# Design review: a minibinder for a rhodanese-like protein

The target was a rhodanese-like domain-containing protein from a Sphingobacteriaceae bacterium.

Target sequence: MKNRNGMLMLTVAFSLILLSNCQSQTNNKQEVEPQKNEIMKNKEIIVDVRSPEEWEFDGHADCSVNYPLDEIQDKVEDLKKYDHIVLVCRSGNRAGVAKRILEQAGLKNVENKGPWQNAVCPN

Starting binder: ESREEELRRRAREVFEREVGRIDEEELRERARELGLPEEEAERAIERIRELRERAFERMVRWARYEPPGVMEDEYEFLRRRPEELLRRAAQ

Modelled complex:
């Protein structure tokens, strides 16, 4: 009976240590990143999921970012900051797979626009 | 063989079948045919090697999902890069 109380105290201490580490990381964010991330709600991002080599050699929309398909799951947290995600690639096939991956990760408002030439950048 | 080693082996098999192998000595001979000085040829060959290594590592990462057809759009692009990079360097 007395052993259960001791284990409960150890478990609580572990949880508090993890929370402190998360708070320490938020304190460093101000030096690395400007506050403009909070303004990015209601914003669109155009993501080209072609390889970096295709993006460089075949050209790309100036306003696009290159998140290759094999890396797209690692970008889910970054992409959650946007209200509308437009995916482009060479033909639409990779963009279709990326759309499914992002929707399964809980992102909404993800659009497959097919070939990267369909991206429309503001002047 | 670990899961990661198996994924890399399968990715290597696909890469060699679809993109092909390169022989750097053949690339040096091609660079000479194009008139590249030796230093420019070696820089171009290094770019070709790096491009192919990055492409291979992308295939390894994608092998976790095992969707074999979706990367086919890139294979033809990759097959043409060695010649195109040598030609651009020669201009």

All structures and binding outcomes here were computed, not measured.

## 1. R58N

R58N was predicted to strengthen binding and became the incumbent. In binder helix 3, Arg58 had lain against target Ser51, Pro52 and Asp70 and paired with Glu53, whereas Asn58 touched only Asp70. Binder Arg54 switched from target Glu53 to salt bridges with Asp70 and Glu71, and also met Pro52. The shorter side chain may have freed this acidic site for Arg54, outweighing the loss of binder Arg61's salt bridge to Asp70 and binder Glu74's hydrogen bond to Ser51.

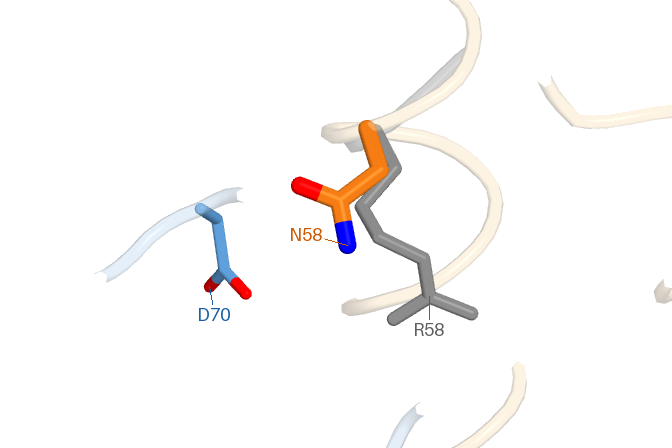
R58N beside target Asp70, with the old binder laid onto the new pose, the old side chain gray, the new one orange and the target blue. Throughout, dashed lines are the polar contacts of just the one model drawn; the text goes by what most predictions agree on, which may be fewer bonds.

## 2. W62Y

The modelled interface improved with W62Y, which was carried forward alongside R58N. Trp62, in binder helix 3, had rested on target Leu69, Val97 and Ile101. Tyr62 gave up Ile101 but kept the others, contacted Asp70 and hydrogen-bonded to the backbone of Leu69 and Asp70. Tyrosine probably suited this spot because its ring could cover the hydrophobic patch while its hydroxyl reached the adjoining loop.

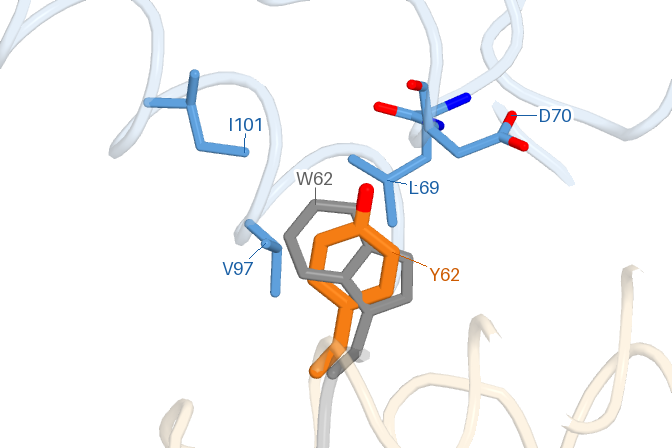
W62Y with target Leu69, Asp70, Val97 and Ile101.

## 3. E66L

E66L scored far below the incumbent and was dropped. The backbone of binder loop residue Glu66 had hydrogen-bonded to target Arg100, but Leu66 made no lasting contact. Binder Tyr62 and Val70 both lost target Val97. Leucine has the same backbone groups, so the effect was presumably indirect: an acidic side chain may have helped hold the loop near Arg100.

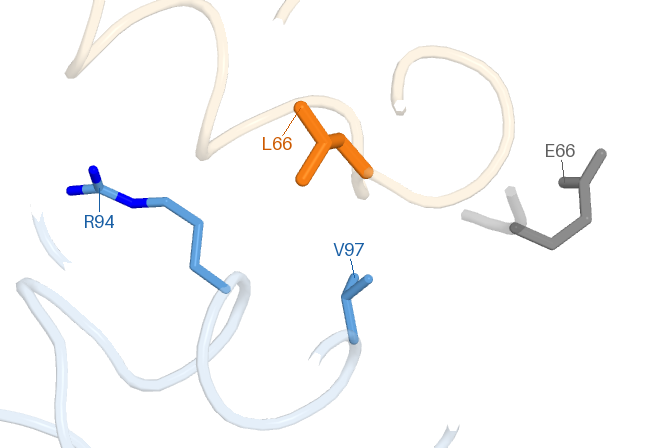
E66L with target Arg94 and Val97, the old binder overlaid on the new pose.

## 4. R61H

Computed binding went down sharply with R61H, and the incumbent stayed. Arg61, in binder helix 3, had only grazed target Asp70, and His61 had no stable partner. Binder Tyr62 lost its bond to the Asp70 backbone, Tyr65 left target Val97, and Glu66 exchanged its backbone bond to target Arg100 for a salt bridge. Arg61's own contact hardly explained so large a drop, though it may have supported its neighbours or complemented the target's negative charge.

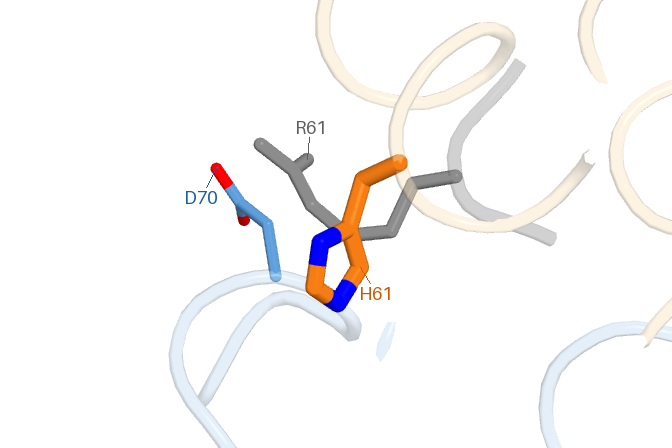
R61H with target Asp70.

## 5. R81K

R81K was expected to reduce affinity and was not kept. Arg81, in binder helix 4, had leaned on target Phe57. Lys81 carried the same charge but made no persistent contact, which suggested that covering the aromatic ring mattered more than charge alone.

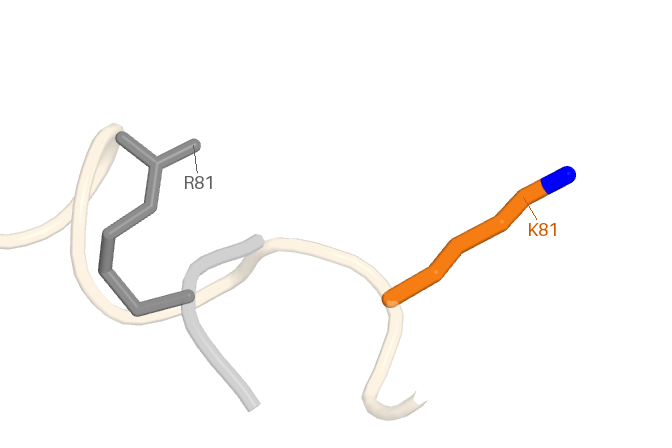
R81K with the old binder laid onto the new pose and no target residue near enough to draw.

## 6. M71Q

The modelled interface deteriorated severely with M71Q, so the mutation was discarded. Binder loop residue Met71 had lain against target Arg94, and with glutamine the complex could not be placed reliably. Methionine may have offered a nonpolar surface for the arginine's hydrocarbon stem or stabilised the binder's own loop.

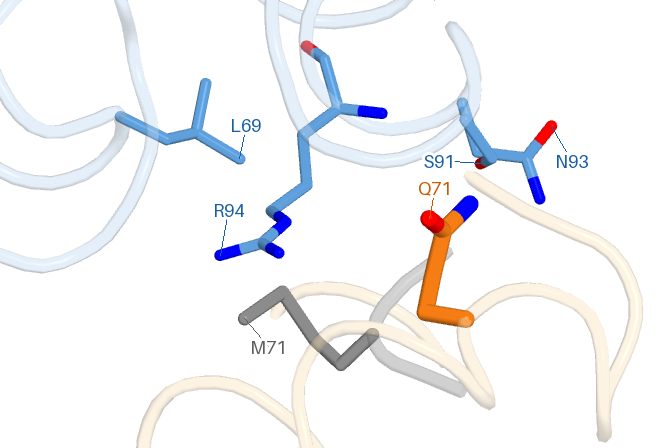
M71Q with target Leu69, Ser91, Asn93 and Arg94, the variant overlaid on the earlier pose.

## 7. R88E

R88E scored above the incumbent and joined R58N/W62Y. Arg88, in binder helix 4, had contacted target Phe57, which Glu88 merely brushed; binder Phe77 and Leu85 also left that ring. Meanwhile, binder Arg47 moved its salt bridge from target Glu56 to Glu53, Arg80 paired with target Asp58, and Arg81 reached Glu53. The gain therefore seemed to come from a rearrangement of other arginines along the target's acidic helix.

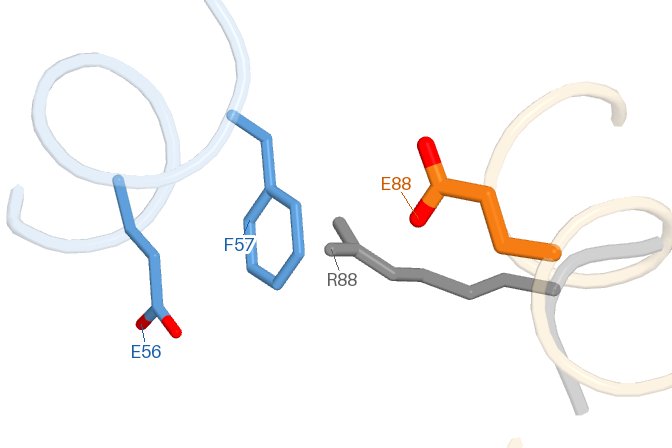
R88E with target Glu56 and Phe57.

## 8. R54I

R54I was predicted to weaken binding greatly and was rejected. From binder helix 3, Arg54 had touched target Pro52 and formed salt bridges with Asp70 and Glu71. Ile54 instead met target Glu54 in a shifted pose, and binder Arg47 and Leu51 lost target Glu53. New polar contacts from binder Asn58 and Arg61 did not compensate, suggesting that the long, positive side chain had kept the helix in register.

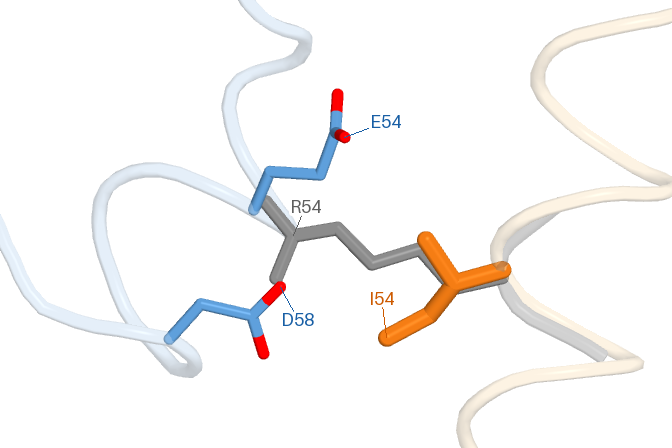
R54I with target Glu54 and Asp58, the old binder superposed on the new pose.

## 9. V70Q

Computed binding was essentially unchanged by V70Q, leaving the incumbent in place. Binder loop residue Val70 had sat against target Arg94 and Val97, while Gln70 made a backbone hydrogen bond to Asn93. Binder Tyr62 gained target Ile101, and Tyr65 took over the backbone bond to Arg100 from Glu66. The loop apparently traded one set of contacts for a comparable one.

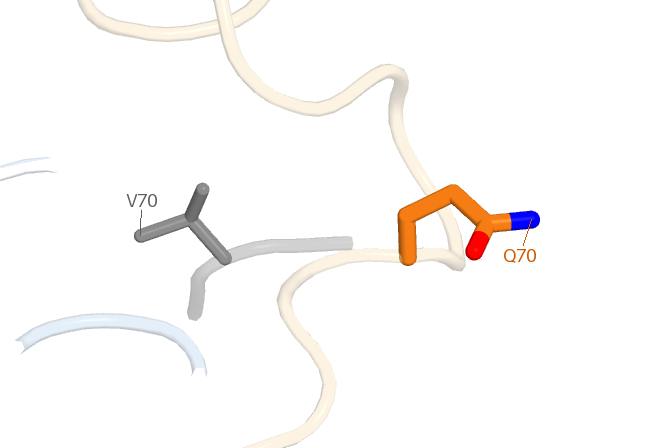
V70Q with the old binder overlaid on the new pose and no target residue close enough to show.

## 10. Y62T

Y62T scored well below the incumbent, a large loss, and tyrosine stayed. Binder Thr62 retained target Leu69 but lost tyrosine's contacts with Asp70 and Val97 and its bonds to the target backbone. A new hydrogen bond from binder Asn58 to Asp70 did not make up for this. Threonine also has a hydroxyl, but was probably too short to deliver it or to cover the patch as either aromatic residue had.

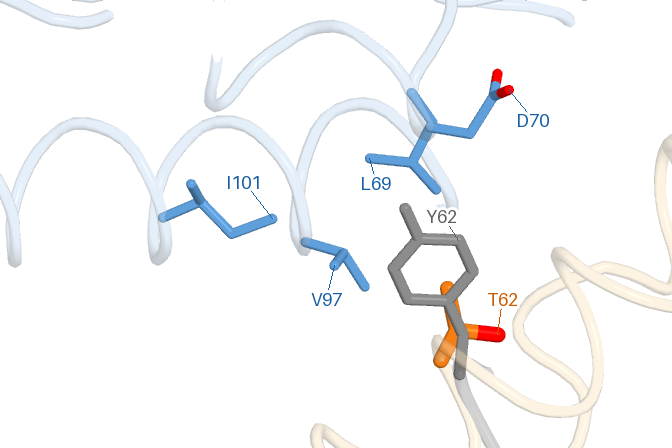
Y62T with target Leu69, Asp70, Val97 and Ile101.

## 11. E66D

E66D left the modelled interface about as good as before and was not adopted. Binder Asp66 formed a salt bridge with target Arg100 in place of Glu66's backbone hydrogen bond. Together with the leucine variant, this suggested that negative charge mattered more here than side-chain length.

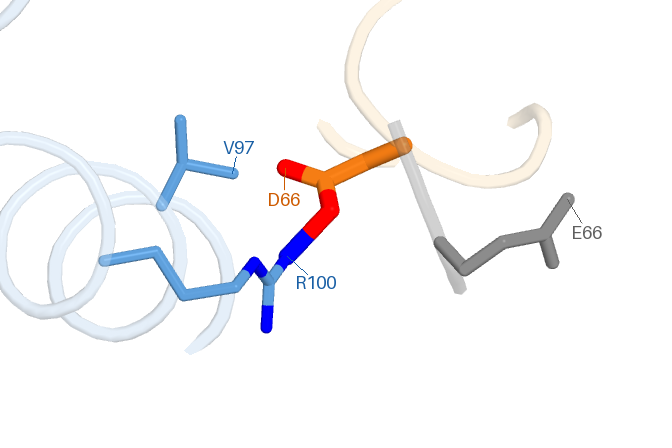
E66D with target Val97 and Arg100.

## 12. D73Y

D73Y was expected to reduce affinity substantially and was set aside. Asp73, in binder helix 4, had made a backbone hydrogen bond to target Arg90, bonded to Ser91's side chain and backbone, and paired with Arg94. Tyr73 only rested against Ser91, and binder Val70 lost target Arg94 and Val97. A bulky, neutral ring apparently could not replace a compact carboxylate among these hydrogen-bond donors.

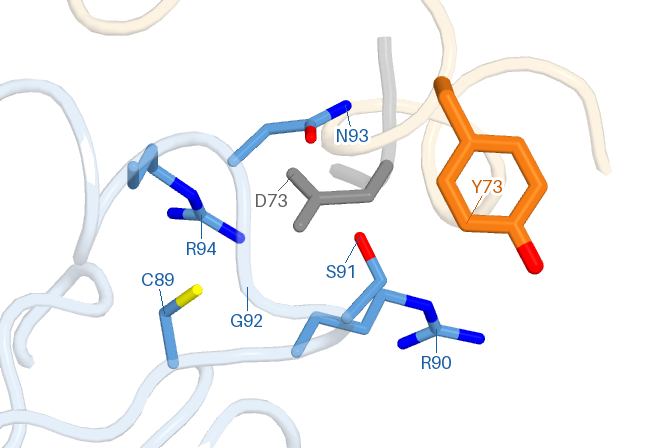
D73Y with target Cys89, Arg90, Ser91, Gly92, Asn93 and Arg94.

## 13. P67D

Computed binding went down with P67D, and proline was retained. Pro67, in the binder loop, had made only glancing contact with target Arg100. Asp67 formed a salt bridge to it, but binder Glu66 lost its backbone bond there and Tyr65 lost target Val97. Proline's control of the loop's shape may have been worth more than the added ion pair.

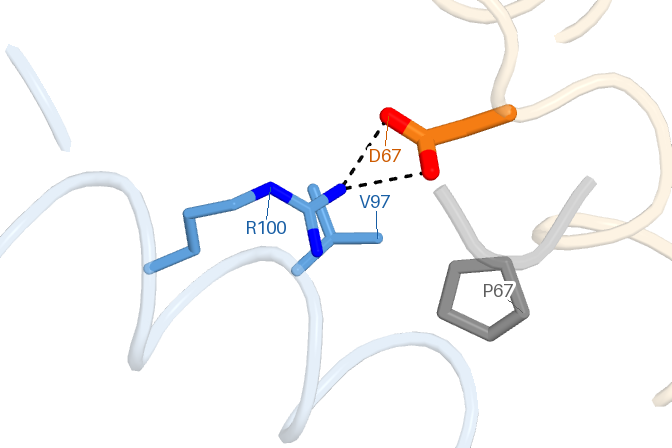
P67D with target Val97 and Arg100, the old binder laid onto the new pose.

## 14. R81M

R81M scored about level with the incumbent, which was kept. Binder Arg81 had by now been contacting target Phe57 and forming a salt bridge with Glu53. Met81 kept only Phe57, and binder Arg47 also lost Glu53, but binder Phe77 and Leu85 returned to the ring. Hydrophobic contact seemed to offset the lost ion pairs, consistent with lysine faring worse when it failed to hold Phe57.

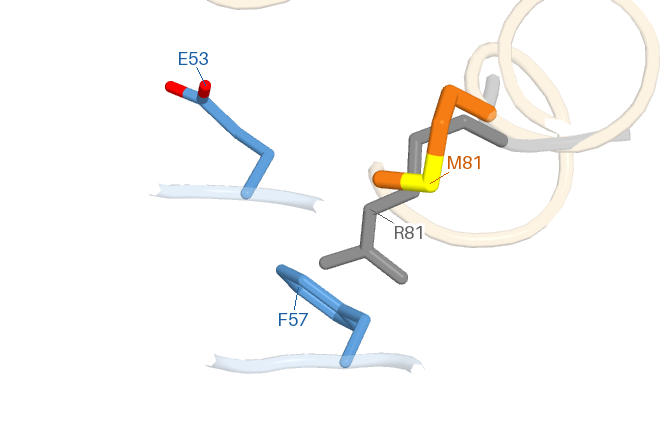
R81M with target Glu53 and Phe57.

## 15. R81E

R81E was predicted to weaken binding markedly and was discarded. With glutamate replacing the binder arginine that had engaged target Glu53 and Phe57, no dependable binding arrangement emerged. Since neutral methionine was tolerated, repulsion from the acidic helix and poor coverage of Phe57 were likelier causes than the missing positive charge.

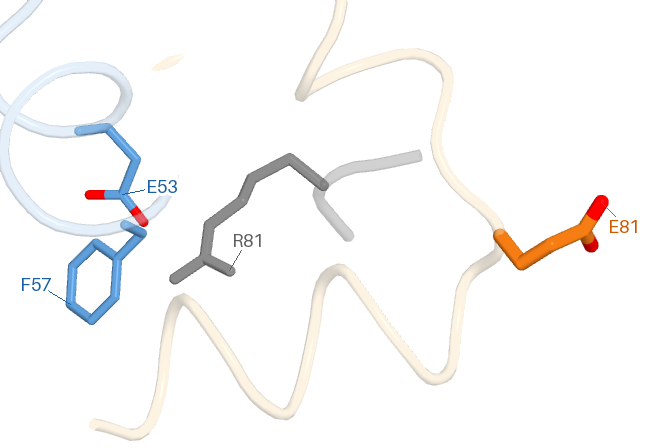
R81E with target Glu53 and Phe57, the variant superposed on the earlier pose.

## 16. D73I

The modelled interface deteriorated drastically with D73I, and the incumbent stood. Isoleucine's side chain could not reproduce binder Asp73's polar links to target Ser91 and Arg94, and the binder's placement became uncertain. As with tyrosine, removing the carboxylate was the probable cause.

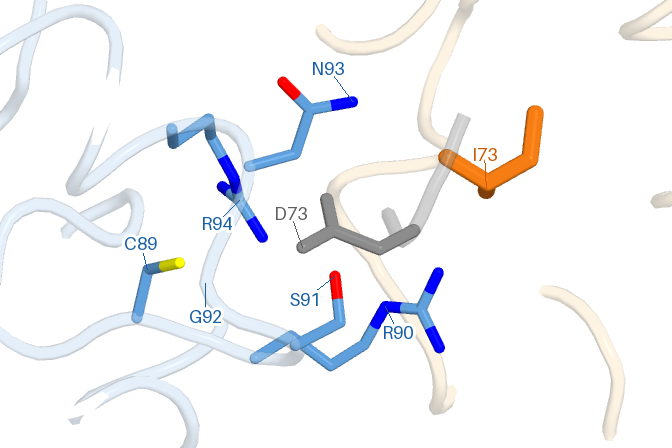
D73I with target Cys89, Arg90, Ser91, Gly92, Asn93 and Arg94.

## The resulting design and what the target wants

The best design was R58N/W62Y/R88E, which scored far above the starting binder and had a confidently predicted interface.

Final binder: ESREEELRRRAREVFEREVGRIDEEELRERARELGLPEEEAERAIERIRELRERAFENMVRYARYEPPGVMEDEYEFLRRRPEELLREAAQ

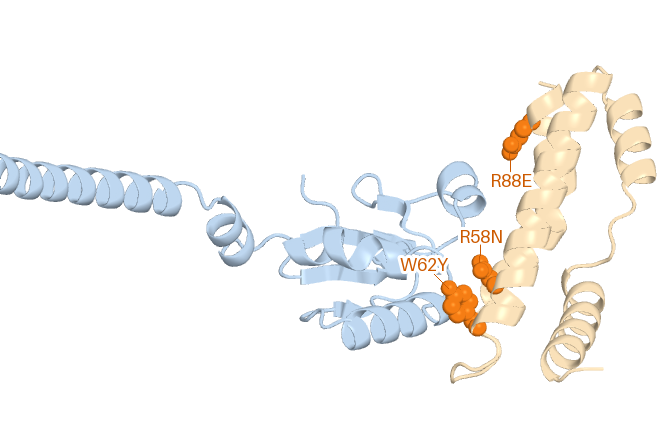
The whole final complex, with the target pale blue, the binder pale orange and the changed side chains as orange spheres.

The predictions favored a binder anchored by Asp73 against the target's Arg90–Arg94 stretch, Arg54 against target Asp70 and Glu71, and Tyr62 spanning target Leu69, Val97 and the nearby backbone. These sites called for a small acid, a long cation and a hydrogen-bonding aromatic, respectively. Asparagine was preferred to arginine at binder position 58, and glutamate to arginine at 88, apparently through their effects on other residues.

In supporting roles, the models favored binder Arg61, Pro67 and Met71, either acid at 66, and arginine or methionine at 81 to cover target Phe57; position 70 accepted valine or glutamine. They argued against isoleucine at binder position 54, leucine at 66, uncharged bulk at 73, a short side chain at 62, and lysine or especially glutamate at 81, and against gaining a salt bridge at the expense of the loop's existing contacts.